Antibody Fv design against a DUF2203 domain-containing protein

The target was a DUF2203 domain-containing protein from Bacillales, or possibly one domain of it, with this sequence: MDVRLFTLAEANALLPELKIQLARLQALVRELEHRLEALHLKKKEYRKRKHAGSGGRPEYGTEDPFFLDESRIEFLRMEAELIIGNFKRNGVLLKSVFPGLLDFPSVVDGKQVLICWKEGEERATCYHGWHDGYQGRRPHPDA

The site was a mostly helical surface that mixed charged and hydrophobic side chains, bordered by strand and loop residues. All structures and binding outcomes described here were computed, and none was measured in an experiment.

The starting binder was an antibody Fv: VH: QVQLVQSGAEVKKPGASVKVSCKAFGYTFTSDYIHWVRQAPGQGLEWVGWIAPSIGDTNYAQKFQGRVTMTRDTSISTAYMELSRLRSDDTAVYYCARSDWILLDFRIWGQGTMVTVSS VL: DIQMTQSPSSVSASVGDRVTIACRASESIRFRLNWYQQRPGKAPQLLIYAASIRESGVPSRFSGSGSGTDFTLTINSLQPEDFATYYCQQVSPTTTTFGGGTKLEIK

A model of the two together, with the target as the first chain:
Amino acid sequence: MDVRLFTLAEANALLPELKIQLARLQALVRELEHRLEALHLKKKEYRKRKHAGSGGRPEYGTEDPFFLDESRIEFLRMEAELIIGNFKRNGVLLKSVFPGLLDFPSVVDGKQVLICWKEGEERATCYHGWHDGYQGRRPHPDA
Amino acid sequence: QVQLVQSGAEVKKPGASVKVSCKAFGYTFTSDYIHWVRQAPGQGLEWVGWIAPSIGDTNYAQKFQGRVTMTRDTSISTAYMELSRLRSDDTAVYYCARSDWILLDFRIWGQGTMVTVSS
Amino acid sequence: DIQMTQSPSSVSASVGDRVTIACRASESIRFRLNWYQQRPGKAPQLLIYAASIRESGVPSRFSGSGSGTDFTLTINSLQPEDFATYYCQQVSPTTTTFGGGTKLEIK
């Protein structure tokens, strides 16, 4: 039940692997959104063809023309959830995906804090209180 | 099977607090969000906030900020919502619901807890 | 905050009818919209997610469409079990908002 606590050095040692996992997660979410857009257009075109087909009958309860598309979307959601789980298993807080924002539970001056890294920064160098968020970042004393 | 089971009905006086529990079964409690949603009699659904059980991070709807506290006990897979300084217009059924991080759909709901606030 | 305007607030219909329920967001939410069914005395149940994808076990007579700000839920050939209240929901990583609901009553 205890939260894993990181030193700044420990957070920065883990960060290269976390960056790889974050990039994989971002790619999955982008692909998921692309497929949702494609599915929307596919369904819109399907509805147009049914309305334009004056000799055709409405088809209820027949084959699902979107089953494979929707199954792929669900599979991508499951893959993304597994990657999110990797952050949690490492004791790392994934606070945002776009841009990536990671918090590492830590202690500074006897107080529980969060070491903070934002995508684009080479290393983690700041921390904030549990209630302060990114906006309350301060330089870490060991940075 | 995945399931959320809530604590029983509560009757409170104005000014009191209430704490509702939501126990998770059949999945890893720390993998997703637990949301709280309330519904006053004859009214629609109103989101109260969420808790991320892995670390206890929370986010509350602005309307409830300062009056609601969400907590969890991961050892018994249970989330809690406490609402303070109760008013008669807090009378509602309070639901917990589970969502994922990606599509944010509420697939699993608790059965609801009736909270009645009356003088 | 994103406001969700749902219409109509109620509708009376007969078994076999086609019903359309509308939901409008105050700003674009792309496909981040869900639909729920709530029977009297029961918790809501997910029907449609990502604007148009039916949840497992949801009959094909339910369909969702739309993107951006304007969304619809259509129920073809109403069944007795479909008389319930329906809610749309916008979702984001931080907050969520429900529409006001549409009560579907038997005529």

Residues are numbered sequentially along each chain, and the binder's are marked heavy or light. At the start, heavy CDR-H3 lay against target Arg77, Ala80 and Ile84, and CDR-H2 reached target Leu93 and Lys95. The light chain covered the target helix from Glu33 to Lys43, along with Glu70, Ile73 and Glu74.

In round 1, heavy Ser54Tyr left predicted binding about the same as in the starting design. This CDR-H2 serine only grazed target Lys88, whereas the tyrosine rested against target Met1, Gly91 and Leu93. Covering more surface brought no evident benefit, and the mutation was not kept.

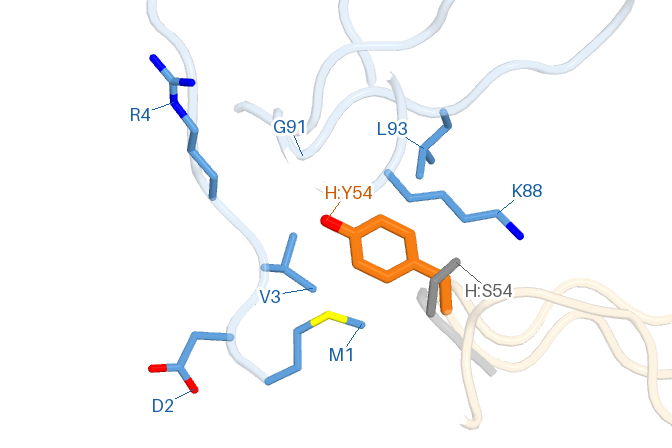
Heavy Ser54Tyr, with the old side chain in gray, the new one in orange, and target residues including Met1, Lys88, Gly91 and Leu93 in blue. Here and below, any dashes link polar atoms that lie close in one sampled model; some don't hold up in repeat predictions, and the text doesn't count them.

In round 2, heavy Asp105Ala made predicted binding stronger. The CDR-H3 aspartate had formed a salt bridge with target Arg77, and the alanine had no lasting contact with the target. Salt bridges from heavy Asp100 to target Arg77 and from light Arg30 to target Glu37 also disappeared. In exchange, heavy Trp101 and Ile102 gained backbone hydrogen bonds to target Glu81, and Ile102 settled against that residue. Removing the charge may have let the loop sit better on the helix, outweighing the lost ion pairs. This became the best design so far.

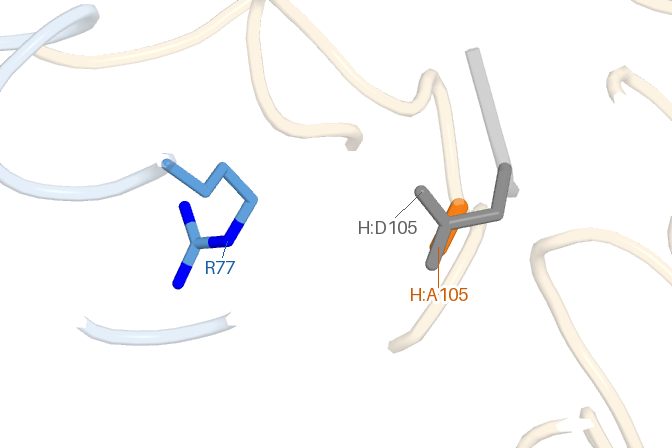
Heavy Asp105Ala, shown with target Arg77.

Round 3 repeated heavy Ser54Tyr, now alongside heavy Ala105, and predicted binding was weaker than in the best design so far. The serine had lightly touched target Met1 and Lys88, while the tyrosine leaned on target Leu93. The light chain gained hydrogen bonds to target His40 and a salt bridge to target Glu37, but light Ser67 stopped resting against that histidine, and heavy Ile102 lost its backbone hydrogen bond to target Glu81. The ring may have disturbed the new CDR-H3 arrangement, which would explain why it had cost nothing earlier. The serine stayed.

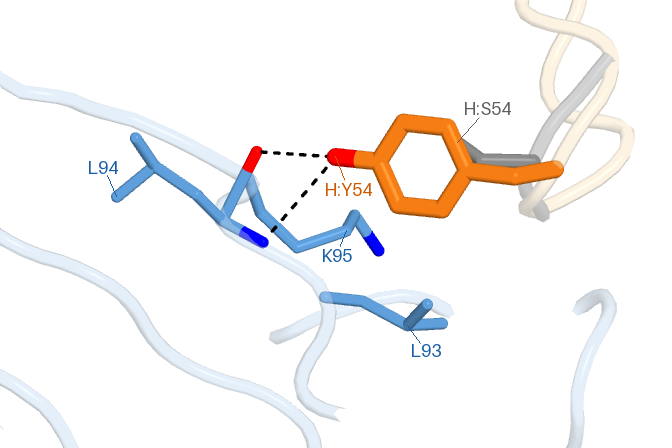
Heavy Ser54Tyr near target Leu93, Leu94 and Lys95, with the old binder laid onto the new pose.

Light Thr94Tyr, in round 4, was expected to give a weaker binder. The CDR-L3 threonine had no persistent target contact. The tyrosine reached far enough to hydrogen-bond to the backbone of target Lys95, and light Arg30 regained its salt bridge to target Glu37. These gains do not explain the decline, and the mutation was dropped.

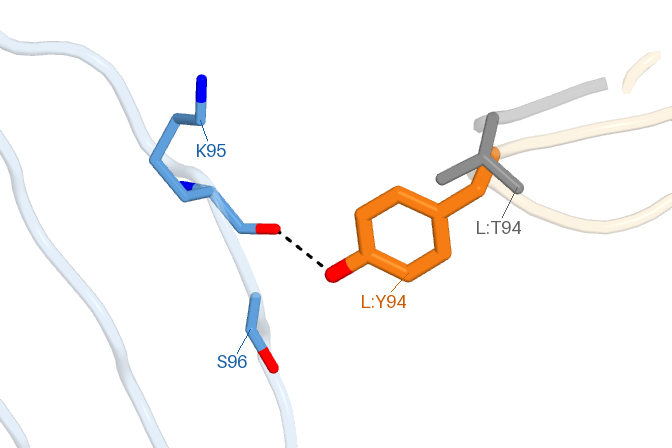
Light Thr94Tyr beside target Lys95 and Ser96.

Round 5 introduced heavy Arg107Gln, and predicted binding was far weaker. This CDR-H3 arginine had formed a salt bridge with target Glu74, despite lying near the positive charge of target Arg77. With glutamine, the Fv could not be placed reliably on the target. A shorter, neutral side chain probably could not replace the attraction to the glutamate, and the arginine was retained.

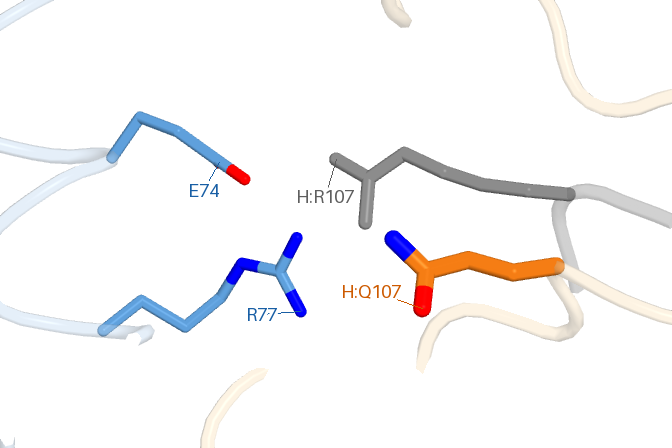
Heavy Arg107Gln, shown with target Glu74 and Arg77.

With light Phe31Tyr in round 6, predicted binding was essentially unchanged. The CDR-L1 phenylalanine lay against target Leu36, Glu37 and His40. The tyrosine kept the leucine contact and traded the others for contact and a hydrogen bond with target Glu33. The exchange appeared to be an even one, and phenylalanine remained.

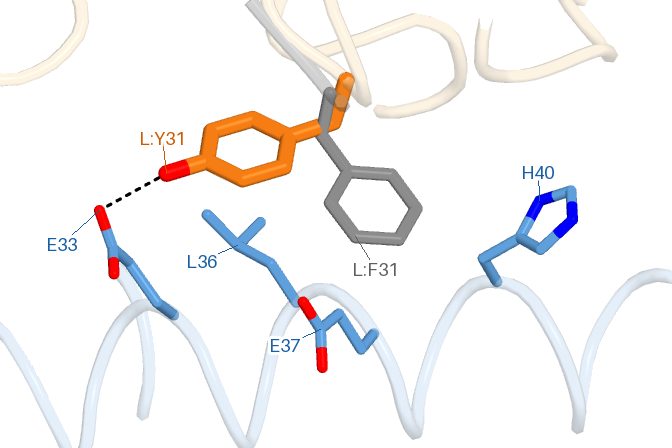
Light Phe31Tyr among target Glu33, Leu36, Glu37 and His40.

Round 7 tested heavy Ser54Phe, which weakened predicted binding. The ring pressed against target Met1 and Lys88, which the serine had only brushed. Since tyrosine had also done worse in this background, aromatic bulk was a likelier cause than the loss of a hydroxyl group. The mutation was set aside.

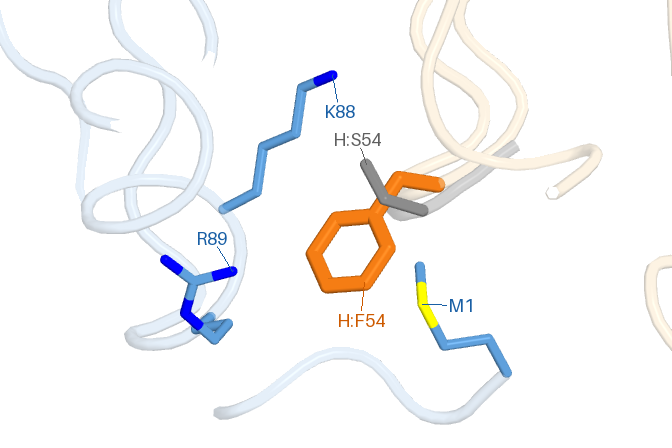
Heavy Ser54Phe near target Met1, Lys88 and Arg89.

The heavy Tyr33Glu variant of round 8 was expected to be a much weaker binder. Neither side chain at this CDR-H1 position held a stable target contact. Elsewhere, heavy Asp100 paired with target Arg77, heavy Trp101 met target Val97, and light Arg54 paired with target Asp64, none of which accounts for the loss. The tyrosine may have supported the binder's own loops in a way that a charged glutamate could not. It was left in place.

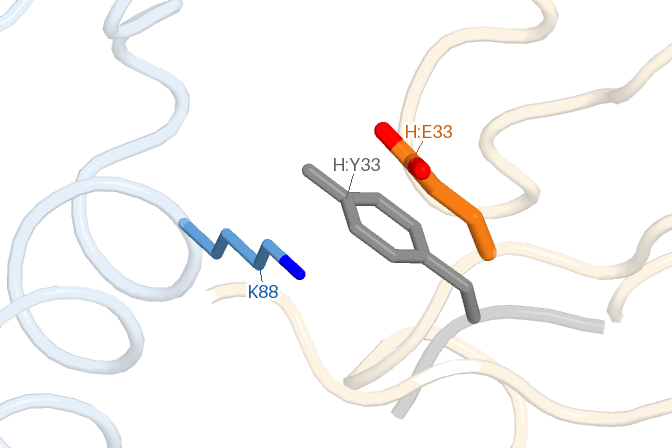
Heavy Tyr33Glu, shown with target Lys88.

In round 9, light Ile53Gln made predicted binding far weaker. The CDR-L2 isoleucine had nestled against target Leu39, Glu70 and Ile73, and the glutamine variant had no dependable docked position. A polar amide was probably a poor match for the two aliphatic side chains in that patch. The mutation was discarded.

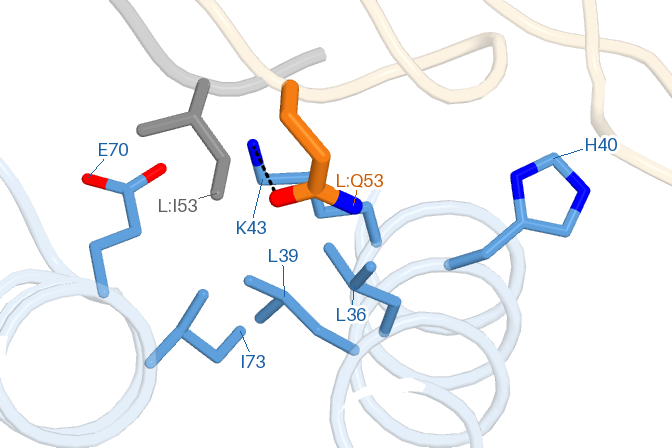
Light Ile53Gln with target residues including Leu39, Glu70 and Ile73.

Round 10 brought light Tyr49Asp, and predicted binding was much weaker. Although a framework residue, the tyrosine both touched target Glu74 and hydrogen-bonded to it. With aspartate, the arrangement of the complex was uncertain. Aspartate is much shorter, normally cannot donate that hydrogen bond, and would probably repel the glutamate. The tyrosine stayed.

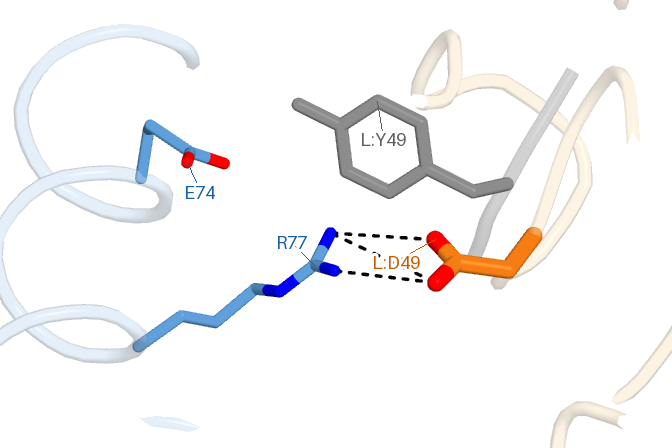
Light Tyr49Asp, shown with target Glu74 and Arg77.

Light Ser52Tyr, in round 11, was expected to make a far weaker binder. The CDR-L2 serine had sat against target Lys43, making both a backbone and a side-chain hydrogen bond. Tyrosine kept the backbone bond and spread onto target Leu39 and His40, but lost the side-chain bond. New contacts from light Ile53 to target Leu36 and from light Arg54 to target Asp64 did not compensate. The position seemed to suit a small hydrogen-bonding residue, and serine was kept.

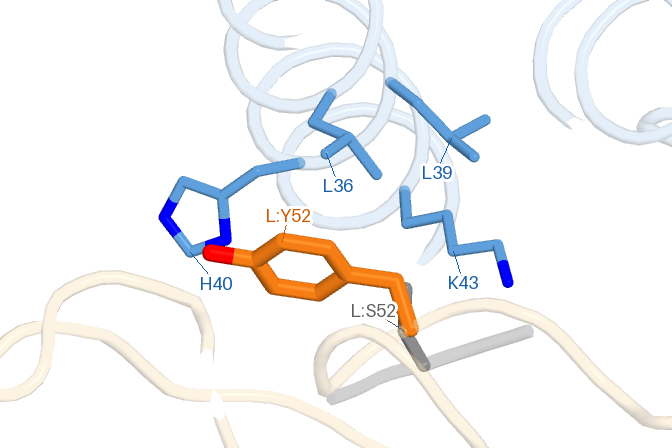
Light Ser52Tyr beside target Leu36, Leu39, His40 and Lys43.

After heavy Ile102His in round 12, predicted binding was far weaker. This CDR-H3 isoleucine had fitted against target Arg77, Ala80, Glu81 and Ile84, with a backbone hydrogen bond to the glutamate. No trustworthy placement emerged for the histidine variant. Its flat, polar ring presumably could not fill a spot suited to a branched hydrocarbon, and it was not carried forward.

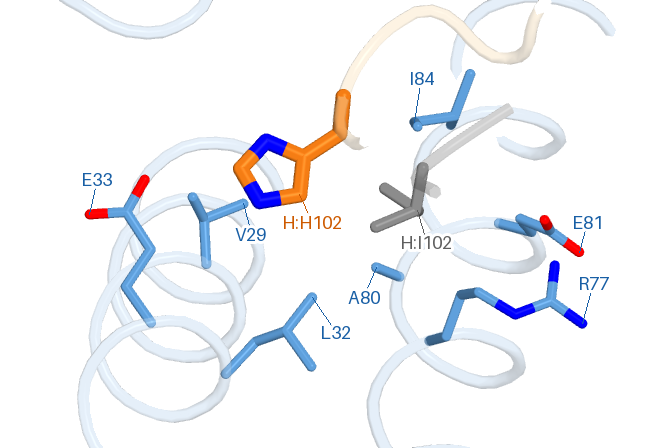
Heavy Ile102His with target residues including Arg77, Ala80, Glu81 and Ile84.

Round 13 tested heavy Arg107Tyr, giving what was expected to be a much weaker binder. The arginine that had paired with target Glu74 was gone, and the Fv's position was again unresolved. Glutamine and tyrosine can both donate hydrogen bonds, so their shared result suggested that the arginine's positive charge, perhaps with its reach, was what mattered. The best design so far was unchanged.

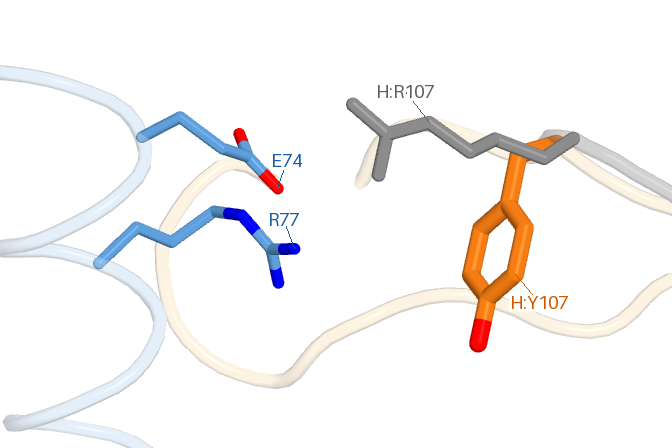
Heavy Arg107Tyr, shown with target Glu74 and Arg77.

With light Ile53Arg in round 14, predicted binding was far weaker. Arginine might in principle have paired with target Glu70, but no reliable complex replaced the isoleucine's fit against that residue, Leu39 and Ile73. Together with the glutamine result, this pointed to a need for a compact hydrophobic side chain. Isoleucine remained.

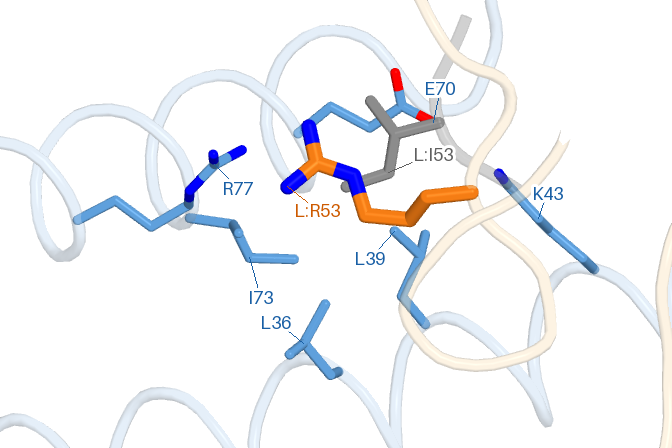
Light Ile53Arg with target residues including Leu39, Lys43, Glu70 and Ile73.

The heavy Trp101Asn variant of round 15 was expected to be a stronger binder. The CDR-H3 tryptophan had lain across target Glu81, Ile84 and Lys88. Asparagine kept the backbone hydrogen bond to Glu81, still touched Glu81 and Ile84, and added side-chain hydrogen bonds to Glu81 and Lys88. Heavy Ser31 also regained a backbone hydrogen bond to target Lys88, and heavy Asp100 its salt bridge to target Arg77. An amide can both donate and accept hydrogen bonds, which probably suited these opposite charges better than a bulky ring did. This became the best design so far.

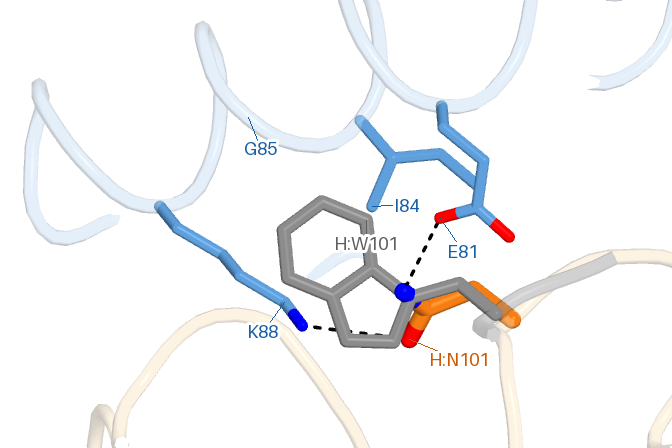
Heavy Trp101Asn beside target Glu81, Ile84, Gly85 and Lys88.

In round 16, heavy Ile55Thr left predicted binding about level with that of the best design so far. The CDR-H2 isoleucine touched target Val3, Gly91, Val92, Leu93 and Trp130, while the smaller threonine reached only Leu93. A salt bridge gained between heavy Asp57 and target Lys95 may have offset the lost hydrophobic contact. The mutation was not adopted.

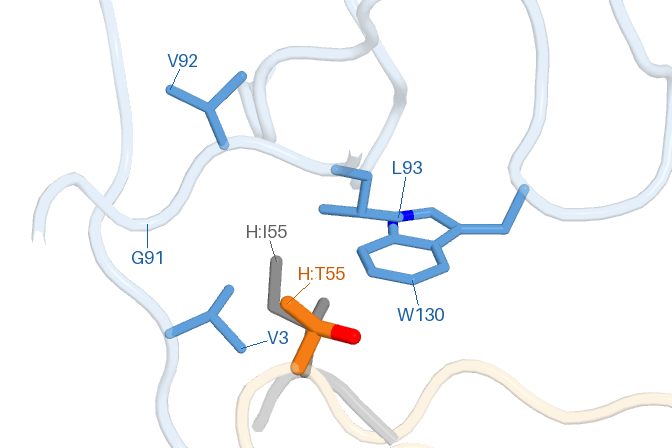
Heavy Ile55Thr among target Val3, Gly91, Val92, Leu93 and Trp130.

Round 17 introduced light Arg30Trp, with no appreciable change in predicted binding. The CDR-L1 arginine had formed salt bridges with target Glu33 and Glu37. Tryptophan instead lay over both glutamates and target Leu36, and hydrogen-bonded to Glu37. Broader surface contact apparently stood in for charge pairing, and the arginine was retained.

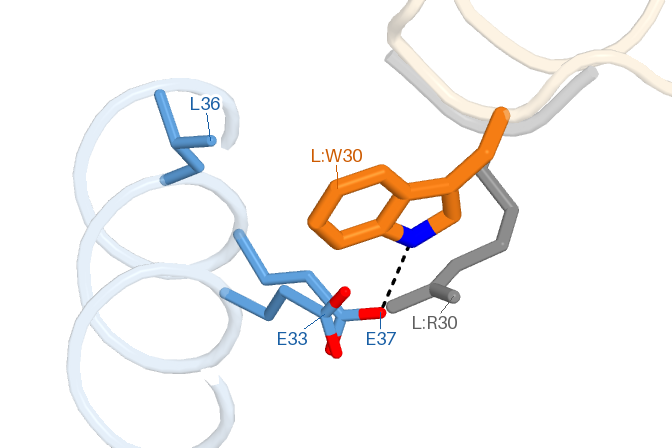
Light Arg30Trp near target Glu33, Leu36 and Glu37.

The best design overall came from round 15 and carried heavy Trp101Asn/Asp105Ala. It was expected to be a far stronger binder than the starting Fv, and its sequence was: VH: QVQLVQSGAEVKKPGASVKVSCKAFGYTFTSDYIHWVRQAPGQGLEWVGWIAPSIGDTNYAQKFQGRVTMTRDTSISTAYMELSRLRSDDTAVYYCARSDNILLAFRIWGQGTMVTVSS VL: DIQMTQSPSSVSASVGDRVTIACRASESIRFRLNWYQQRPGKAPQLLIYAASIRESGVPSRFSGSGSGTDFTLTINSLQPEDFATYYCQQVSPTTTTFGGGTKLEIK

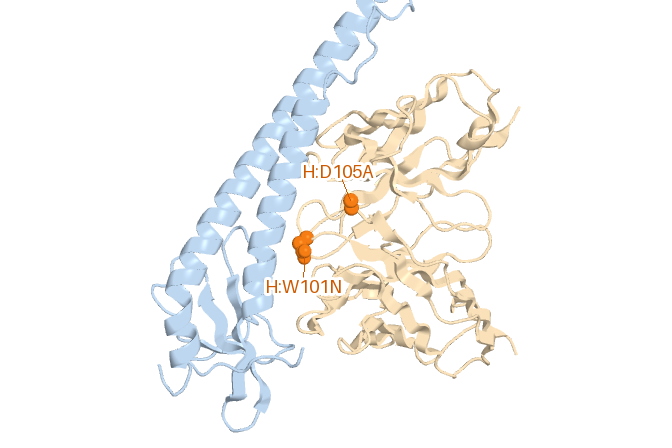
The whole final complex, with the target in pale blue, the binder in pale orange and the side chains of heavy Trp101Asn/Asp105Ala as orange spheres.

The predictions favored a CDR-H3 seated along the target helix from Arg77 to Lys88. That meant a small amide at heavy 101 to bond with target Glu81 and Lys88, a branched hydrophobic residue at heavy 102 against target Ala80 and Ile84, and alanine rather than aspartate at heavy 105. They also favored arginine at heavy 107, although its salt bridge to target Glu74 was not evident in the final complex. On the light chain, they favored Tyr49 as a hydrogen-bond donor to target Glu74, a small polar Ser52 at target Lys43, and a hydrophobic Ile53 against target Leu39 and Ile73.

Light 30, light 31 and heavy 55 each tolerated the one substitution tried. The predictions argued against aromatic rings at heavy 54, tyrosine at light 52 or 94, polar or charged replacements for the isoleucines at light 53 and heavy 102, and acidic replacements for light Tyr49 or heavy Tyr33. Added contacts alone were a poor guide, since both gains in predicted binding came from smaller side chains and were accompanied by new hydrogen bonds to target Glu81.